Side-chain changes in a minibinder against an Acidisoma surface-adhesin E family protein

The target is a surface-adhesin E family protein from an unclassified Acidisoma.

Target sequence, possibly a single domain: MKPHAASILLPLLALGPACHAHAASARQGGWQGLDVTGPIARYVDDTNIVRSGEDVILWRLQDFRDRVTVGGKRIRSIRYQVEYDCNAQLRRGLYYEMYSGHMAGGKLVGLSYAMDNWREVASGAGMRIACGFHEDTKNSVSLAEQPQ

Starting binder sequence: MTEEESEKLLKELFEILKNSDPSKVKFADDDDKPVSRATKIAFLAAIMVVFSDFDDVDIQEKVDKVEEYLKK

Predicted starting complex, target first:
Amino acid sequence: MKPHAASILLPLLALGPACHAHAASARQGGWQGLDVTGPIARYVDDTNIVRSGEDVILWRLQDFRDRVTVGGKRIRSIRYQVEYDCNAQLRRGLYYEMYSGHMAGGKLVGLSYAMDNWREVASGAGMRIACGFHEDTKNSVSLAEQPQ
Amino acid sequence: MTEEESEKLLKELFEILKNSDPSKVKFADDDDKPVSRATKIAFLAAIMVVFSDFDDVDIQEKVDKVEEYLKK
């Protein structure tokens, strides 16, 4: 049975949970968890965010519960630099590293400088961290989901 | 992840991968054992599945489908 069903504090967090929610989030080794309950645990490095106008550049990490094999090479995490355009709600990857171990551990298996095109995302988890912290974005509620 | 979301992701993967530049993908052992274009493109597919931010996406399945497509 999963212990997260113990929602004991939910009623008490209604008024000021922002600081507690941030502190209670899954943080691991300097990485702030975004969504760590599924087969892919997703993180952001909130200590190295670079902001210039509507552009935000930060590092993200995705850690795989199950090993992924690509052309015979085994990876368990990807650490990557991503740029967000908070006004247009677009993002693109700039640089990627694949690692054999969890949380960018083990050995560097491969990397890519193949910069992605600007594109919308299916979910806004990383966008909310990149853009939601700046209150001045056009998304005054949570980041818009990208229905494609 | 719904079937509709999965199909949409795969379509996006194929569209982006058609125009991708795999020459910018490097592996740690490239000098010792050449890596095929198909493997480099599958690497990009894994990256893009990561970018989809779907909670329960099956990365291996999407990579496998891209690799299968590239063998045609």

All structures and binding effects here are computed predictions, and none has been measured.

With K8T and Q60R in the binder, the modelled complex seems far more loosely bound than the starting one. Position 8 has no lasting contact either way. Q60, on helix 3, lies against target V68 and T69 and hydrogen bonds to the T69 backbone. Arginine gives that up for a bond to the backbone of target R67, and binder I59 also loses V68. I suspect the longer side chain fits this strand poorly. Neither change is kept.

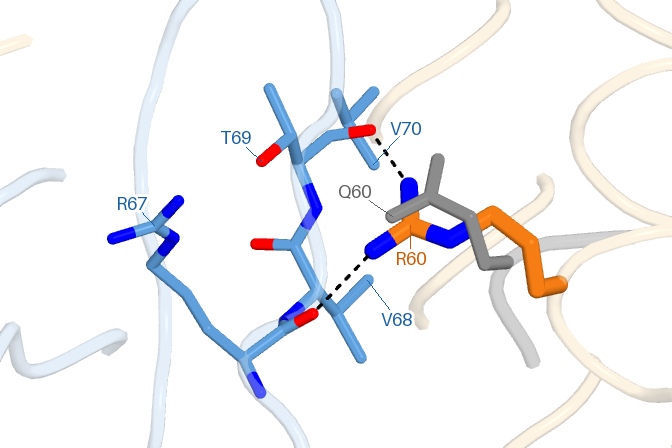
Q60R beside target R67, V68 and T69, with the old side chain gray, the new one orange and target residues blue. Only one of the repeated predictions is pictured each time, with dashes for its possible hydrogen bonds; some don't hold up in repeat predictions, and the text doesn't count them.

With S20M and K26F, predicted binding comes out stronger than for the starting design. In a binder loop, M20 reaches target A114, where serine had no steady partner. On the binder's strand, F26 keeps lysine's backbone hydrogen bond and packing with target L111 and adds Y113. The extra nonpolar contact plausibly outweighs the lost salt bridges, from binder E12 to target R119 and binder D29 to target K73. This becomes the best design so far.

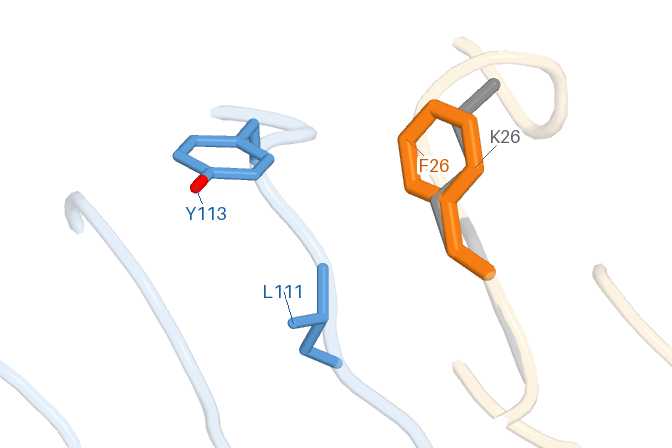
K26F with target L111 and Y113.

The calculations indicate that S6I with I59P disfavors complex formation relative to the best design so far. Position 6 stays out of the interface, and P59 touches target I40, F64 and V68 just as isoleucine does. Binder F43 loses target I75 while hydrogen bonds appear elsewhere, so the contacts give no clear explanation. Proline may strain helix 3. Both changes are dropped.

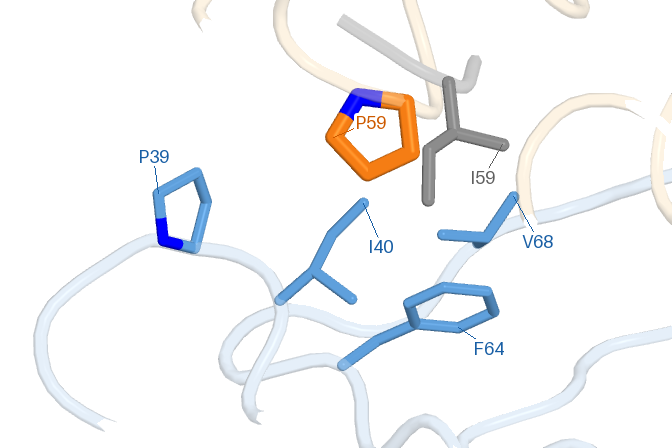
I59P among target I40, F64 and V68.

All told, the T39E and S52L variant is predicted to bind more strongly than the best design so far. Neither helix 2 residue does much directly: E39 trades threonine's packing against target V70 for a glancing touch on G71, and L52 only grazes target R91 and R119, where serine had no regular contact. The benefit may be indirect, since binder A46 now meets target V70, binder V50 meets Y80, and binder E67 hydrogen bonds to the G71 backbone. Both changes carry forward.

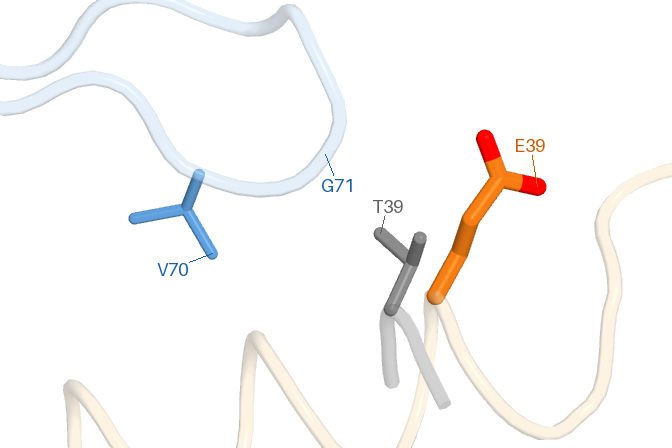
T39E next to target V70 and G71.

If I had to sum up the predicted effect of K24Y with F51V in a word, it'd be neutral. Binder loop residue 24 keeps its backbone hydrogen bond to target Y113 and its packing with Y113 and A114. On helix 2, F51 spreads across target Y80, V82, R91, R92, G93 and Y96, whereas valine retains only Y80, Y96 and the backbone bond to R91. The tyrosine, or a restored salt bridge from binder D29 to target K73, might compensate. The best design so far stays as it is.

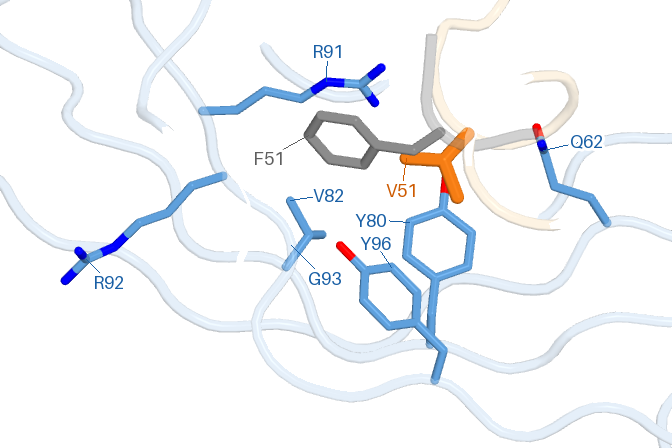
F51V with target Y80, V82, R91, R92, G93 and Y96.

The way I see it, F26K with I47L is a large loss for predicted binding. Returning to lysine preserves the pairing with target L111 but removes the Y113 contact. On helix 2, L47 keeps target Y96 and M98 and adds I78, although binder V50 loses Y80 and binder F51 loses its packing against R91. Removing the ring at 26 is a plausible cause, but this variant cannot separate the changes. Neither is adopted.

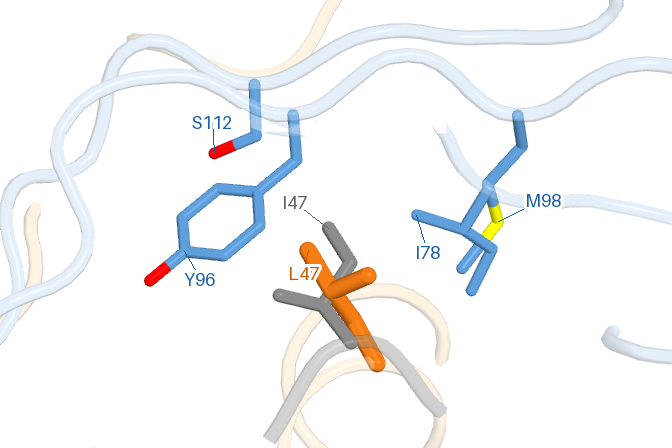
I47L near target I78, Y96 and M98.

With F26P and I59L, the computed complex seems much more loosely bound than the best design so far. No reliable binding arrangement emerges, so there are no new contacts to read. Beforehand, F26 pairs with the backbone of target L111, and I59 rests against target I40, F64 and V68. Proline lacks an amide hydrogen and suits strands poorly, so I suspect it more than the leucine. Both are discarded.

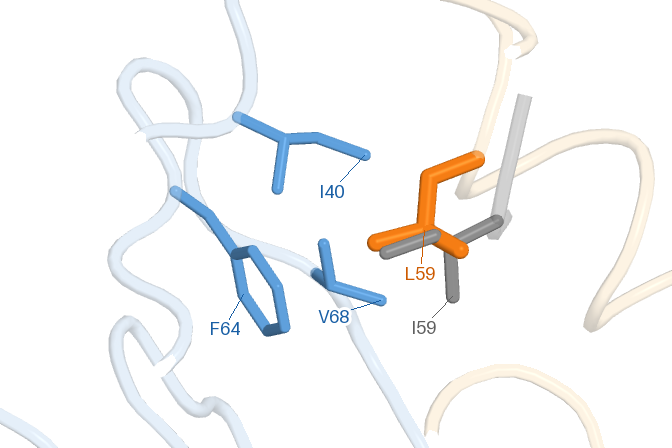
I59L with target I40, F64 and V68.

With A46L and I47L, predicted binding comes out stronger than for the best design so far. On helix 2, alanine touches only target V70, while L46 extends to F64, I75 and I78. L47 again adds target I78 to Y96 and M98. Together the leucines seem to fill out a hydrophobic patch on the target's strands, and both are kept. This makes F26K the likelier culprit in the earlier I47L variant, unless L47 needs L46 beside it.

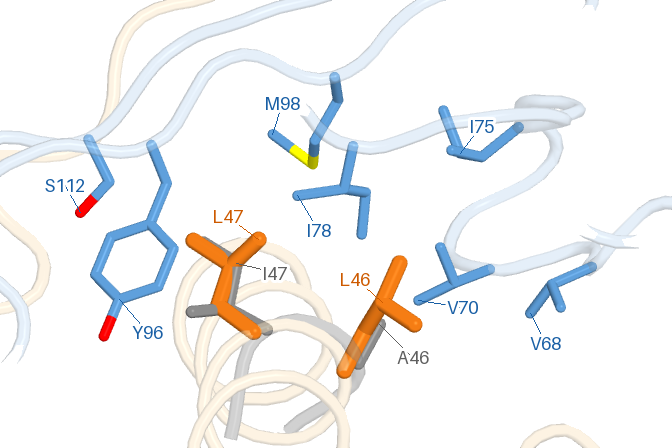
A46L and I47L with target V70, I75, I78, Y96 and M98.

The calculations indicate that D21L with F51V strongly disfavors complex formation. Binder loop residue 21 loses only a faint touch on target A114. Valine keeps target Y96 and the backbone bond to R91, but gives up the ring's packing with R91, R92, G93 and R119. Binder L44 and L46 also lose target A114 and I75, respectively. Since F51V is tolerated alongside K24Y, either D21L is costly or the need for the ring depends on the surrounding sequence. Neither change stays.

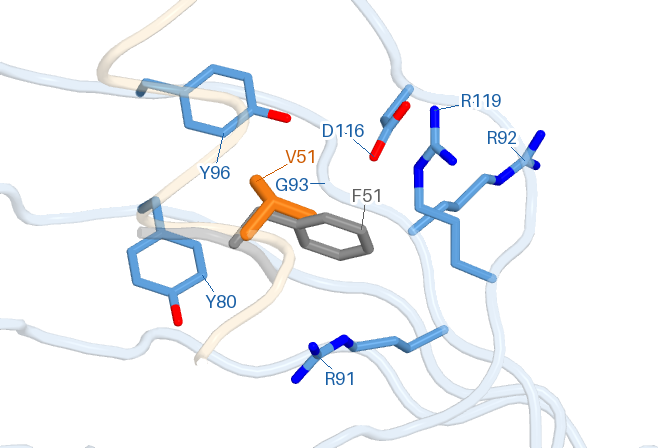
F51V with target R91, R92, G93, Y96 and R119.

All told, the K24L and L44K variant is expected to bind far more weakly than the best design so far. L24 keeps the backbone bond to target Y113 but stops packing against that residue. On helix 2, K44 replaces leucine's nonpolar contact with target A114 by a hydrogen bond to its backbone and a salt bridge to D116. Meanwhile binder M20 loses A114 and binder I16 loses D116. The new polar bonds apparently fail to repay the lost packing, and the variant is set aside.

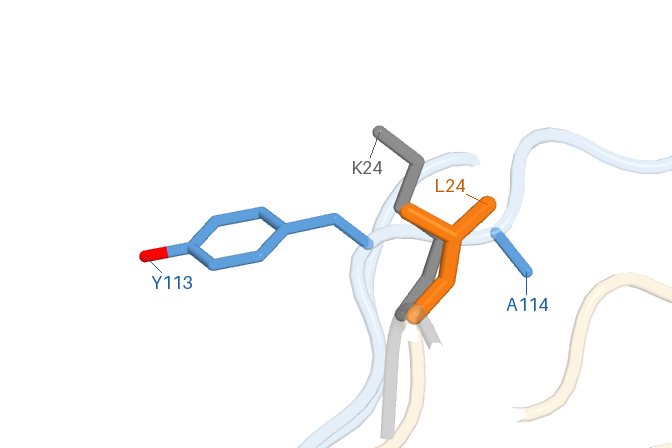
K24L beside target Y113 and A114.

In a word, the prediction for F43Y with D53N is worse, and by a wide margin. On helix 2, Y43 keeps phenylalanine's contacts with target V70, K73 and M98, adding I75 and a hydrogen bond to the V70 backbone. In the following loop, D53 forms salt bridges with target R42 and R60 and a hydrogen bond with Q62. Asparagine instead makes uncharged contacts with target R42 and P147. Losing the charge beside those arginines is my leading explanation, though the tyrosine hydroxyl could also carry a cost. Both changes are dropped.

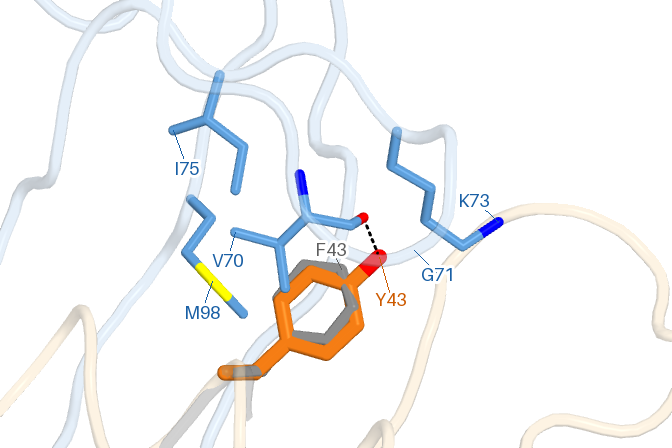
F43Y among target V70, K73, I75 and M98.

As I read it, E39L with F43D is a heavy loss for modelled binding. L39 settles against target G71, which glutamate only brushes. D43 still touches target V70 but loses K73 and M98, and forms no salt bridge with that lysine. A short, charged side chain is probably a poor substitute for a ring on this largely nonpolar surface. The best design so far is unchanged.

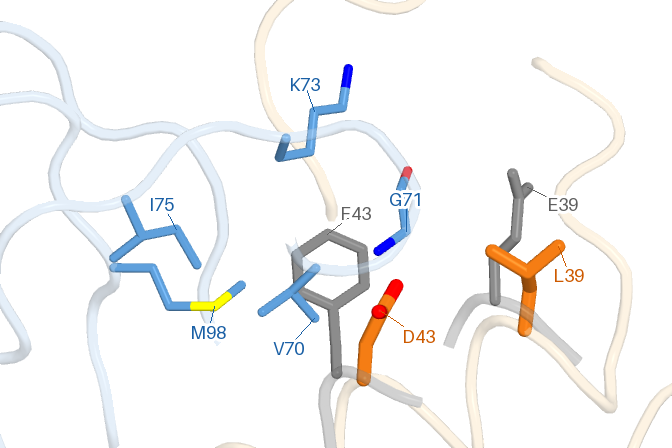
F43D and E39L with target V70, G71, K73 and M98.

With I16E and E67K, the predicted complex seems far looser. On helix 1, E16 exchanges isoleucine's packing against target D116 and R119 for a hydrogen bond to N117 and a salt bridge to R119. On helix 3, K67 finds no lasting partner, whereas glutamate touches target V70 and bonds to the G71 backbone. Binder L44 and L46 lose packing too. Either change could be responsible, and neither is kept.

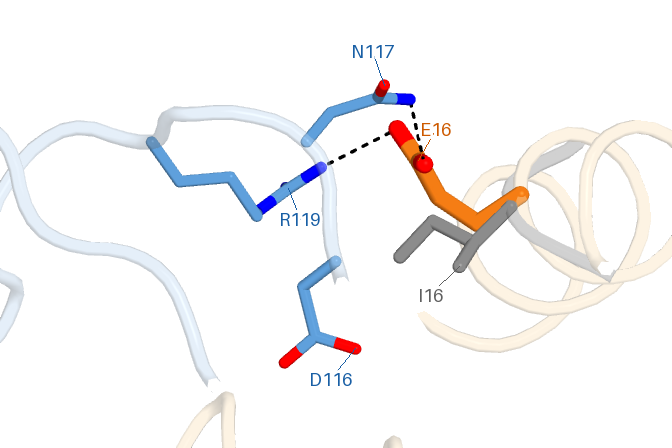
I16E near target D116, N117 and R119.

With F27R and Q60N, computed binding comes out much weaker than for the best design so far. On the binder's strand, F27 lies against target K73 and V109. Arginine loses that packing and puts a positive charge near the lysine. N60 keeps target V68 and the bond to the T69 backbone, adding a bond to the R67 backbone but losing packing with T69. Charge repulsion at 27 looks the likelier problem, although the shorter amide may contribute. Both are discarded.

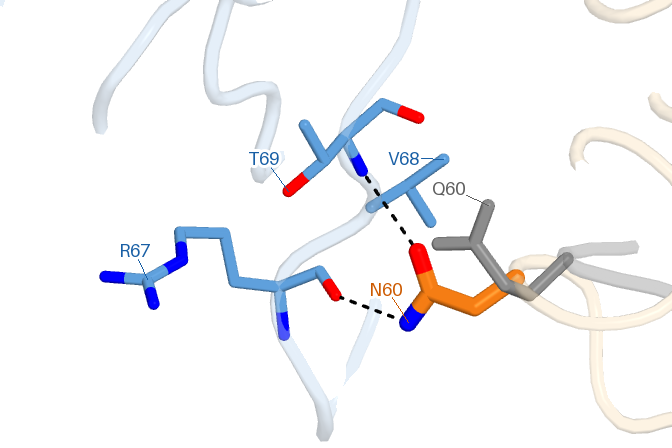
Q60N alongside target R67, V68 and T69.

The calculations indicate that F27Y with D55Q disfavors complex formation. Y27 holds on to target K73 but loses V109. Binder loop residue 55 remains peripheral, skimming target R42 and S123 as aspartate, and D35 and R42 as glutamine. The lost valine contact may be the cause, though the evidence is thin. Neither change carries forward.

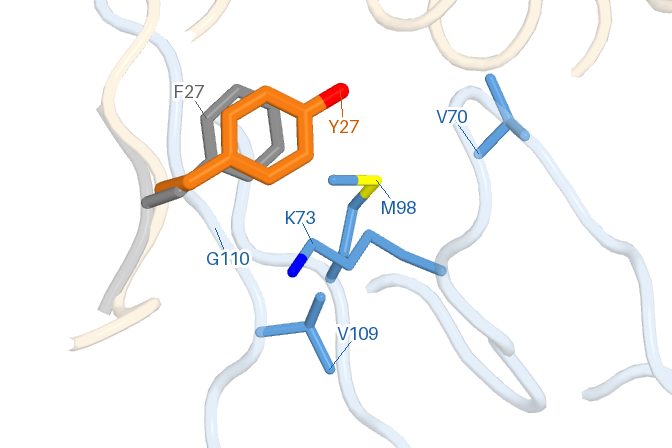
F27Y with target K73, V109 and G110.

All told, the F51M and D53V variant is predicted to bind far more weakly than the best design so far. M51 touches target Y80 and Y96 but loses the backbone bond to R91 and the ring's contacts around it. V53 has no steady partner, so the links to target R42, R60 and Q62 vanish. This fits the idea that the charge at 53 matters, without isolating it. The variant is dropped.

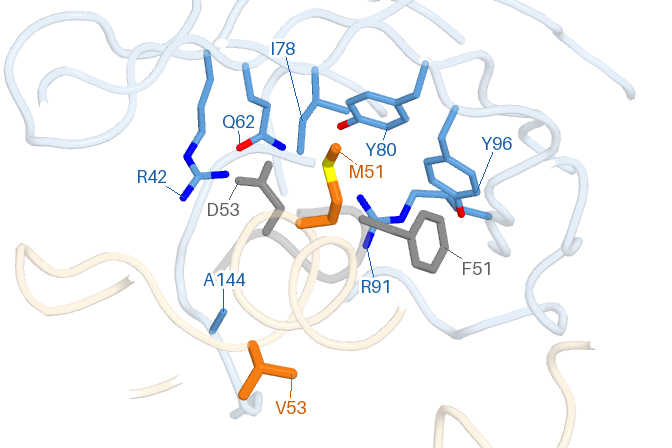
F51M and D53V with target R42, Q62, Y80, R91 and Y96.

The best design overall carries S20M, K26F, T39E, A46L, I47L and S52L. It is predicted to bind far better than the start, with a confidently modelled interface.

Final binder sequence: MTEEESEKLLKELFEILKNMDPSKVFFADDDDKPVSRAEKIAFLALLMVVFLDFDDVDIQEKVDKVEEYLKK

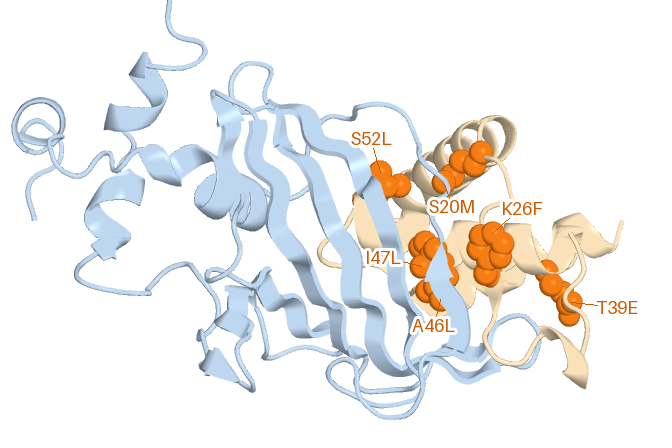
The whole final complex, with the target pale blue, the binder pale orange and side chains that differ from the start as orange spheres.

So what does this target want? Every variant pairs two changes, so preferences at single positions are inferences. The predictions favor a bulky hydrophobic face on binder helix 2: phenylalanine at 43, leucines at 46 and 47, and valine at 50, covering target F64, V70, I75, I78, Y80, Y96 and M98. Binder F51 extends that face toward target R91, although valine is tolerated in one setting.

They also favor backbone pairing of binder residues 24, 26 and 28 with target Y113, L111 and V109, supported by phenylalanines at 26 and 27 and by nonpolar M20 and L44 against target A114. The polar side chains to keep are binder D53, facing target R42 and R60, and binder Q60 and E67, which reach the target backbone at T69 and G71 while binder I59 and V63 supply nearby hydrophobic contact.

The predictions argue against proline in the binder's strand or helix 3, positive charge near target K73, and removing the charge at binder position 53. They also discourage replacing packed hydrophobic residues at binder positions 16, 26, 27, 43 or 44 with charged ones, even where a new salt bridge forms.